The target is N-acetylmuramoyl-L-alanine amidase from Bdelloidea.

Target sequence: MLTGLAGILRGAGLNVVEVAGWKTRGHGVMASVKGIVVHHTAGPKTGDYPSLAVVRDGTSSLAGPLAQLGLGRSGTWFVIAAGRCYHAGSTINDSIYGNSNAIGIEAEGVGLPATESGHAHWPEAQYQSYVKGVKALQKAYRVPTARVLGHKEAAVPKGRKIDPNFSMAEFRAKLG

Starting minibinder: DDEEDEDLRILRRALRLEIAYYREVYGSDPAGRRLYRNYRRAADYALDSLRSMSAEDFRREIRPFLIA

A model of the two together, with the target as the first chain:
């Protein structure tokens, strides 16, 4: 159980909401933290984090929690689950990017256009908070930048997942 | 709109791959087969509707199959 998540993000100077029950929420314990998989919610056009209930509780076809962390349009982080979350599905290397081995982050975004060369449709405050939060998690769990993937990069077969729609090359460059 | 057509092409392909993935993951288990059939019915409706959806309708009708 990753009970240090809220402290890691607050220690980086970020705004954090601890979602009630997060310390015990999950599909069991994480086996390790080897990678970080970043996502977009495909959520509503407006609101800070309107997808919270879906990420926490899941859908009719996939039981929640669906990610450990959410990120609102204001740049506020939501700590949703300390345990294993159903975010990755089958990946290029499940021992690094699978649900038991990777932190999943669901940032609120429509996800259109499906592919961007930058991050034009992401509020700058949210995008900078995404970068800062991932850097803090990388430091805490010793995750190299090469193991910070978009779901579109991690998922198999190629093309099955399209998130996040922003440029992962730019995102990793900002991580350093 | 060429950008919107490209988006629909990408999303349609992704949804078809996700349907095939759900079949592989759930298809050998009795409870999983019911889940897959319910998912497939909703997803087939979404795929059939993709060309006629507004962007807002697309997010409302398709999004439940794309999150996570």

All structures and changes in binding described here come from prediction, not measurement.

## Candidate 1: Y45->R

With Y45->R in helix 2, the binder ranked higher than the starting design and became the template for further mutations. Neither side chain made steady contact with the target. Elsewhere, the binder's F65 backbone gained a hydrogen bond to target K161, binder L66 settled against target A42, and binder D7 stopped packing against target A114. The benefit was presumably indirect.

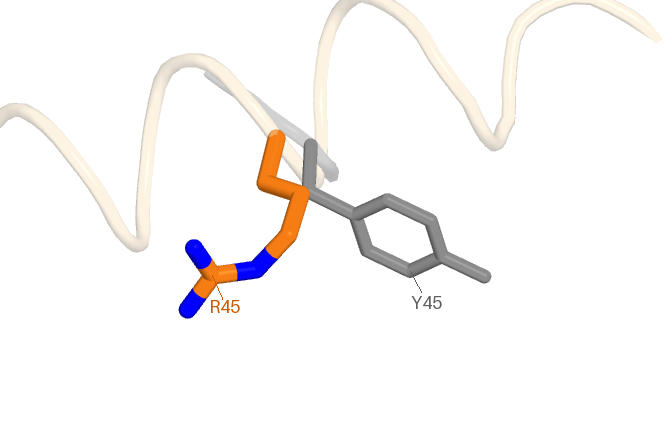
Y45->R, with the old side chain gray and the new one orange; target residues, blue in close-ups, are too distant to appear here. The close-ups each come from a single predicted structure, whose polar contacts are dashed; the text counts only contacts that most of the models share.

## Candidate 2: L17->A

Predicted affinity fell with L17->A in helix 1, so leucine stayed. It had rested against target G159 and R160, whereas alanine reached only R160. Binder R13 also lost its hydrogen bond to the target K158 backbone. A methyl group was probably too small to cover this stretch of loop.

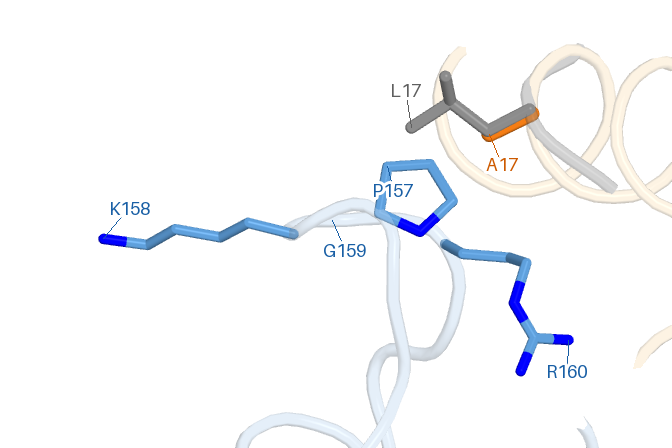
L17->A beside target P157, K158, G159 and R160.

## Candidate 3: I67->H

I67->H, in the binder's C-terminal tail, came out behind in the prediction and was dropped. Isoleucine had made hydrophobic contact with target V54 and L66. Histidine instead lay against target T41 and hydrogen-bonded to its backbone, while neighboring binder A68 lost its contacts with target L66 and E106. The new polar bond apparently could not repay the lost packing.

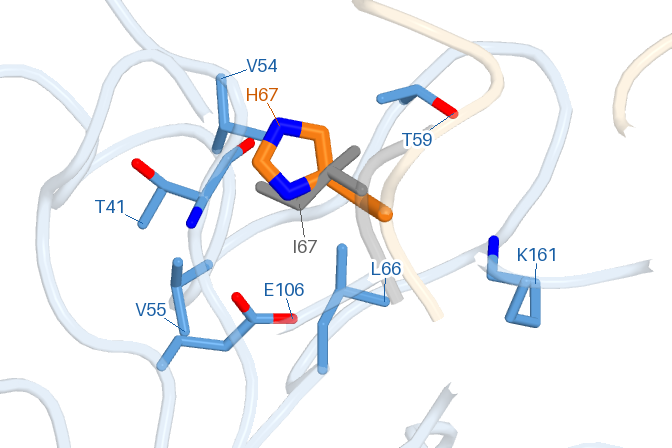
I67->H among target residues including T41, V54, L66 and E106.

## Candidate 4: L50->S

L50->S in helix 2 ranked far higher and became the new template. Position 50 had no lasting target contact as leucine or serine. Binder Y39 replaced binder L35 against target S61, but that small exchange does not explain so large a gain.

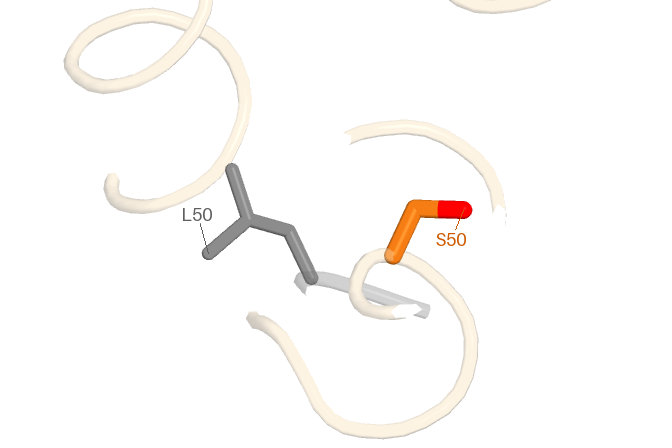
L50->S, with no target residue near enough to be drawn.

## Candidate 5: L35->Q

Predicted affinity hardly moved with L35->Q in helix 2, and the template was kept. Leucine had no stable partner on the target, and glutamine only grazed target S61. In the binder's tail, I67 shifted from target V54 to T41, and nearby F65 lost its backbone bond to target K161, with no evident net cost.

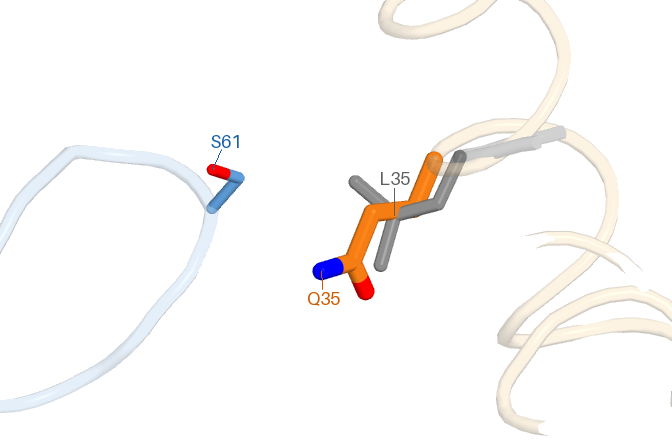
L35->Q near target S61.

## Candidate 6: L17->W

L17->W was expected to reduce affinity and was not retained. Tryptophan kept leucine's contact with target R160 but traded G159 for P157, and the bond from binder R13 to target K158 disappeared. Like alanine, it gave up G159, which suggests that fitting this loop mattered more than adding bulk.

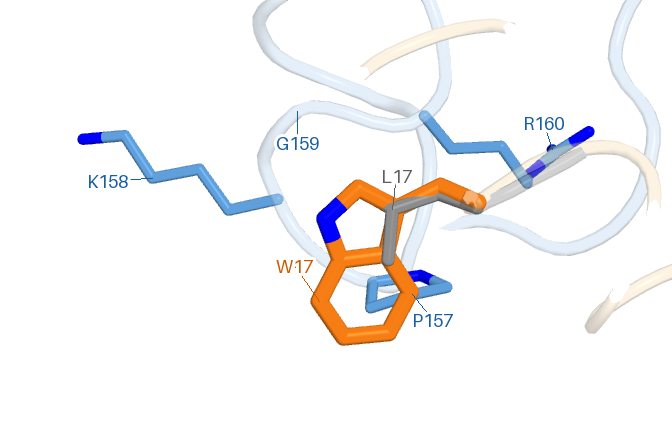
L17->W alongside the target loop from P157 to R160.

## Candidate 7: Y22->R/Y39->D

The pair Y22->R/Y39->D came out ahead in the prediction, and both mutations entered the template. In helix 2, Y39 had leaned on target S61, and aspartate hydrogen-bonded to it instead. In helix 1, position 22 went from no steady contact to brushing the same serine. A carboxylate is a natural partner for a serine hydroxyl, but neither mutation was tried alone, so the credit cannot be assigned.

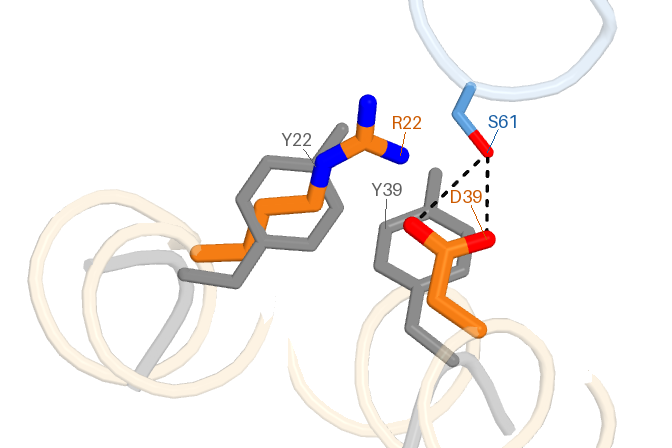
Y22->R and Y39->D around target S61.

## Candidate 8: D48->R/R59->L

D48->R/R59->L ranked about level with the template and was not adopted. Position 48 in helix 2 remained off the interface. In helix 3, leucine preserved arginine's packing against target A42 and V110 and added L112, but lost the hydrogen bond to the A42 backbone. Binder E56 gained a salt bridge to target K45, so gains and losses may have cancelled.

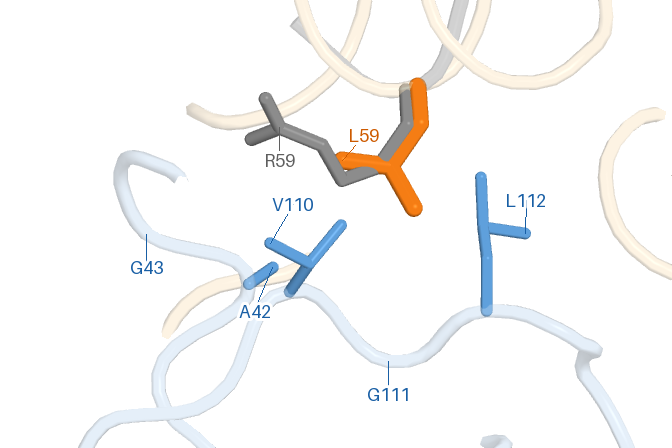
R59->L with target residues including A42, V110 and L112.

## Candidate 9: R13->K

R13->K in helix 1 left predicted affinity essentially unchanged, and arginine stayed. Its hydrogen bond to the target K158 backbone gave way to glancing lysine contacts with K158 and G159, while binder L17 picked up target P157. That bond therefore looked dispensable, making it a weak explanation for the earlier results at position 17.

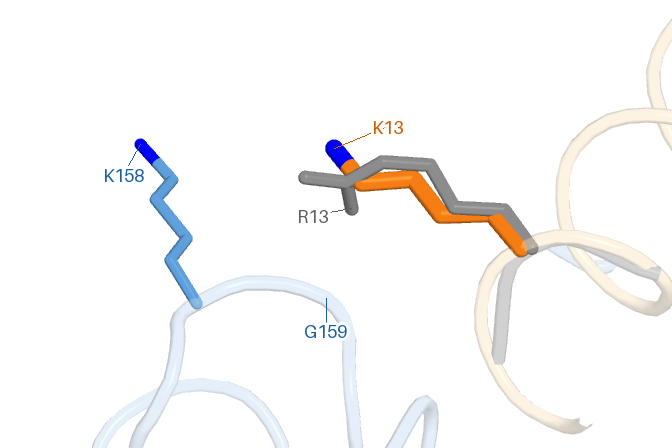
R13->K next to target K158 and G159.

## Candidate 10: I10->F/Y39 site D39->P

Predicted affinity fell sharply with I10->F/D39->P, and both were discarded. I10 in helix 1 had touched target A114 and I162; phenylalanine kept A114 but exchanged I162 for T115. Proline at 39 lost the hydrogen bond to target S61, although binder R22 formed one instead. The aromatic ring may have fitted poorly, and proline tends to disrupt helices, so either or both could be responsible.

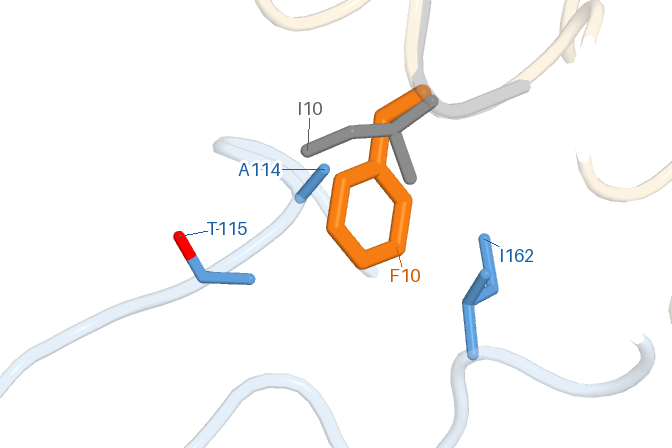
I10->F near target A114, T115 and I162.

## Candidate 11: I67->V

I67->V came out even in the prediction, leaving the template as it was. Isoleucine had been packing against target V54, and valine touched both V54 and target L66. Set beside the histidine result, this suggests that the site suited a branched aliphatic residue and tolerated one carbon fewer.

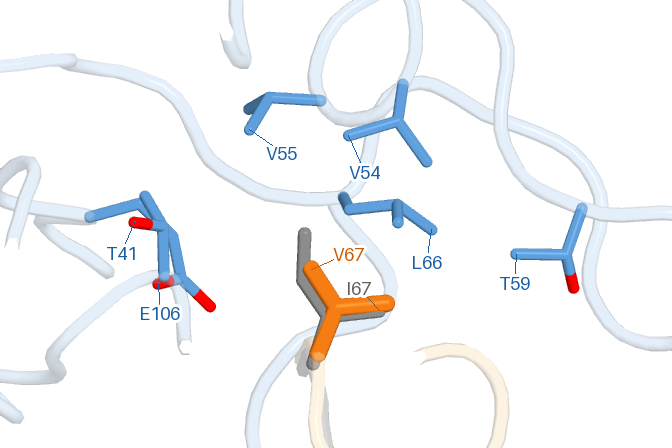
I67->V with surrounding target residues including T41, V54 and L66.

## Candidate 12: R59->Q/L66->F

R59->Q/L66->F, both in helix 3, ranked lower and was set aside. Glutamine still packed against target A42, swapped V110 packing for L112, and hydrogen-bonded to the V110 backbone instead of A42's. Binder L66 had touched target A42 and bonded through its backbone to K161, whereas phenylalanine merely skimmed target R160 and K161. Binder R22 also replaced D39 as the partner of target S61. Since position 59 had accepted leucine in another pair, phenylalanine is the likelier culprit, though it was never isolated.

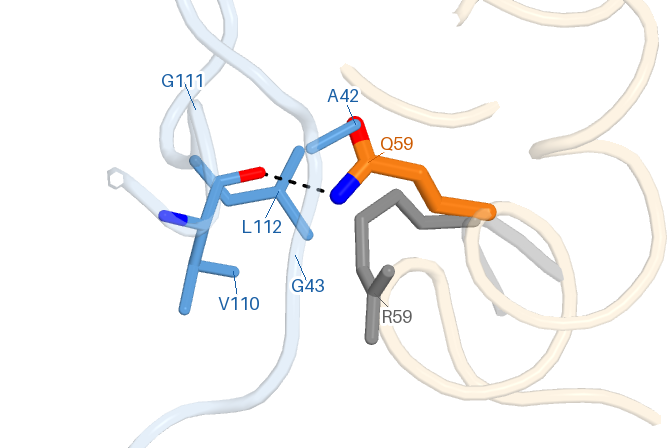
R59->Q beside target A42, G43 and V110 through L112.

## Candidate 13: E18->F

E18->F in helix 1 was expected to reduce affinity, so glutamate remained. Its salt bridge to target R160 was replaced by a faint contact from the ring. The binder's C-terminal end also lost the F65 bond to target K161 and the A68 contact with target L66. A neutral aromatic was probably a poor substitute for an acid beside this basic loop.

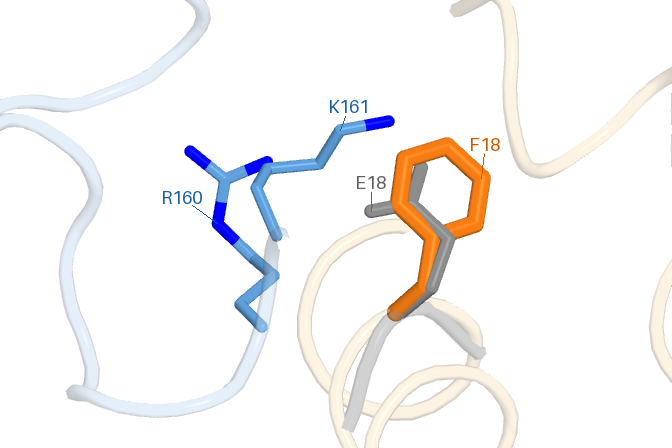
E18->F facing target R160 and K161.

## Candidate 14: L35->G

The ranking was much the same with L35->G, which was not carried forward. Leucine had only brushed target S60 and S61, and glycine made no persistent contact. Together with the glutamine variant, this implied that the side chain contributed little.

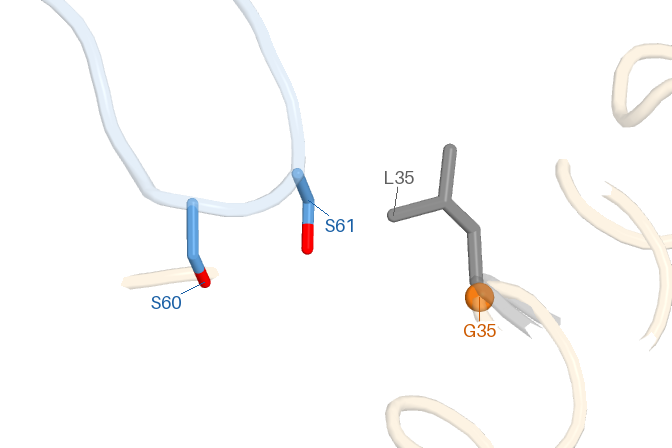
L35->G near target S60 and S61.

## Candidate 15: E18->R/E56->K

The double charge reversal E18->R/E56->K came out far behind in the prediction and was rejected. Arginine at 18 lost the salt bridge to target R160 and put a positive charge near target K161. Position 56 in helix 3 went from marginal contacts with target K45, V110 and L112 to L112 alone. Binder Y21 also lost its hydrogen bond to target S90, and binder R59 its packing against target A42. Repulsion at 18 would fit the preference for an acid suggested by E18->F, but E56->K may have contributed.

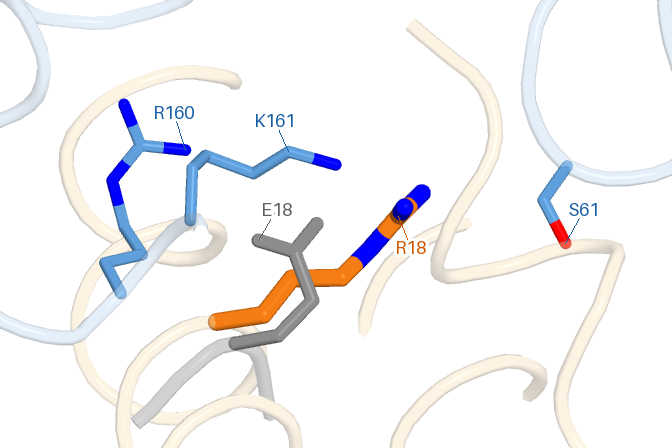
E18->R with target S61, R160 and K161.

## Candidate 16: L17->Y

Predicted affinity held roughly steady with L17->Y, and the template kept leucine. Tyrosine preserved contact with target G159 and R160 and added P157, although binder R13 again lost its bond to target K158. Of the replacements tried here, only tyrosine retained G159 and only tyrosine held its rank, pointing to coverage of that glycine as the useful feature.

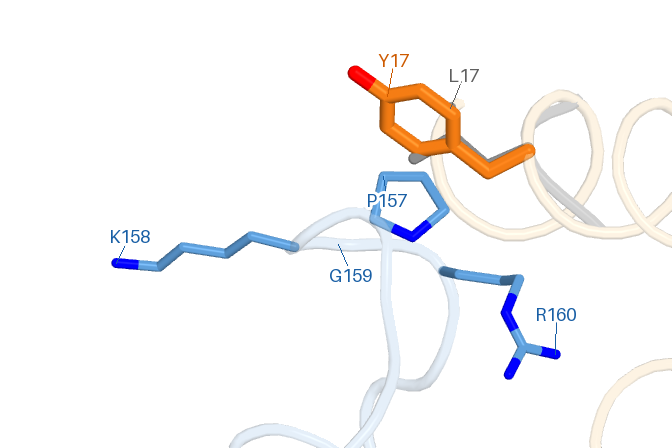
L17->Y against target P157, K158, G159 and R160.

## Candidate 17: Y26->R/E61->R

Y26->R/E61->R was expected to make little difference to affinity, and neither mutation was kept. In the binder loop after helix 1, arginine at 26 turned a slight contact with target S61 into a hydrogen bond to its backbone. Binder position 61 in helix 3 had no steady contact either way. An exposed hydrogen bond competes with water, which may explain the lack of benefit.

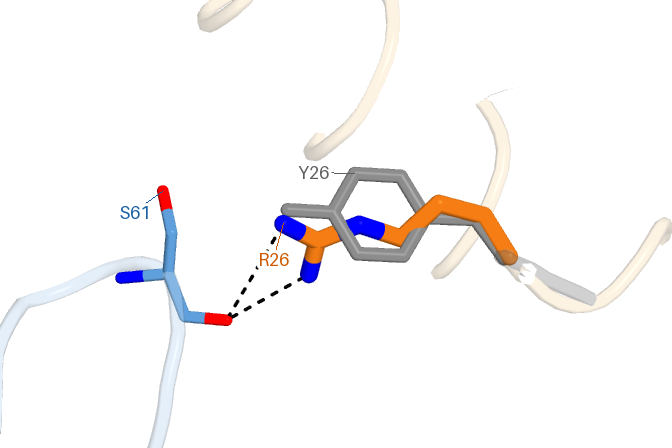
Y26->R next to target S61.

## Candidate 18: D7->N

D7->N in helix 1 ranked alongside the template and did not replace it. Both residues packed against target L112 and P113 and hydrogen-bonded to the A114 backbone. Shape and hydrogen bonding seemed to matter more here than charge.

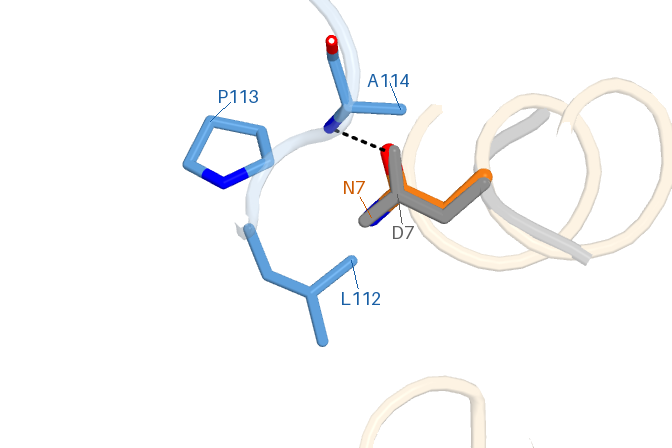
D7->N beside target L112, P113 and A114.

## The resulting design

The best design was candidate 7, carrying Y22->R/Y39->D/Y45->R/L50->S. It ranked far higher than the starting binder, and its interface was predicted with confidence.

Final sequence: DDEEDEDLRILRRALRLEIAYRREVYGSDPAGRRLYRNDRRAADRALDSSRSMSAEDFRREIRPFLIA

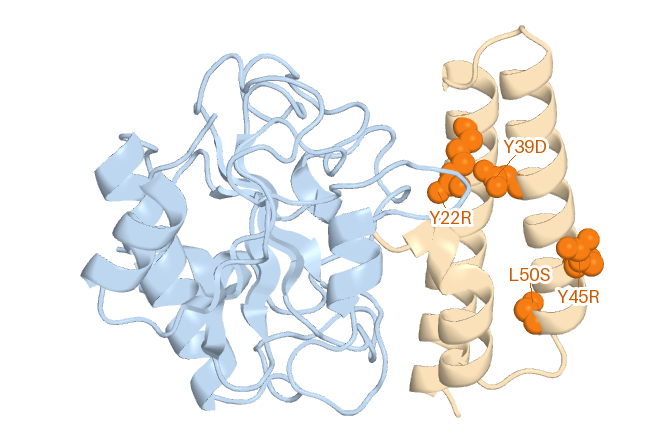
The whole final complex, with the target pale blue, the binder pale orange and the side chains that differ from the start as orange spheres.

## What the predictions favor

Helix 1, helix 3 and the tail carried most of the modelled interface. On helix 1, the predictions favor an acid at 18 opposite target R160, and leucine or tyrosine at 17 covering target G159 and R160. Aspartate or asparagine serves at 7, and arginine or lysine at 13. Binder I10 and L11 met target I162, and Y21 met target S90 and R160, although none was mutated alone.

At the other end, the predictions favor isoleucine or valine at 67 against target V54, and tentatively leucine at 66. The backbone of binder F65, L66 and A68 bonded to target K161, with A68 also reaching E106. Binder R63, never varied, hydrogen-bonded to target T41, A42 and S51.

The predicted gains came from outside these main contacts: arginine at 45 and serine at 50, neither in steady contact with the target, and R22 together with D39 near target S61.

The predictions argue against alanine or tryptophan at 17, histidine at 67, and phenylalanine at 18. On evidence from paired mutations only, they also discourage positive charges at 18 and 56, phenylalanine at 10 with proline at 39, and phenylalanine at 66 with glutamine at 59.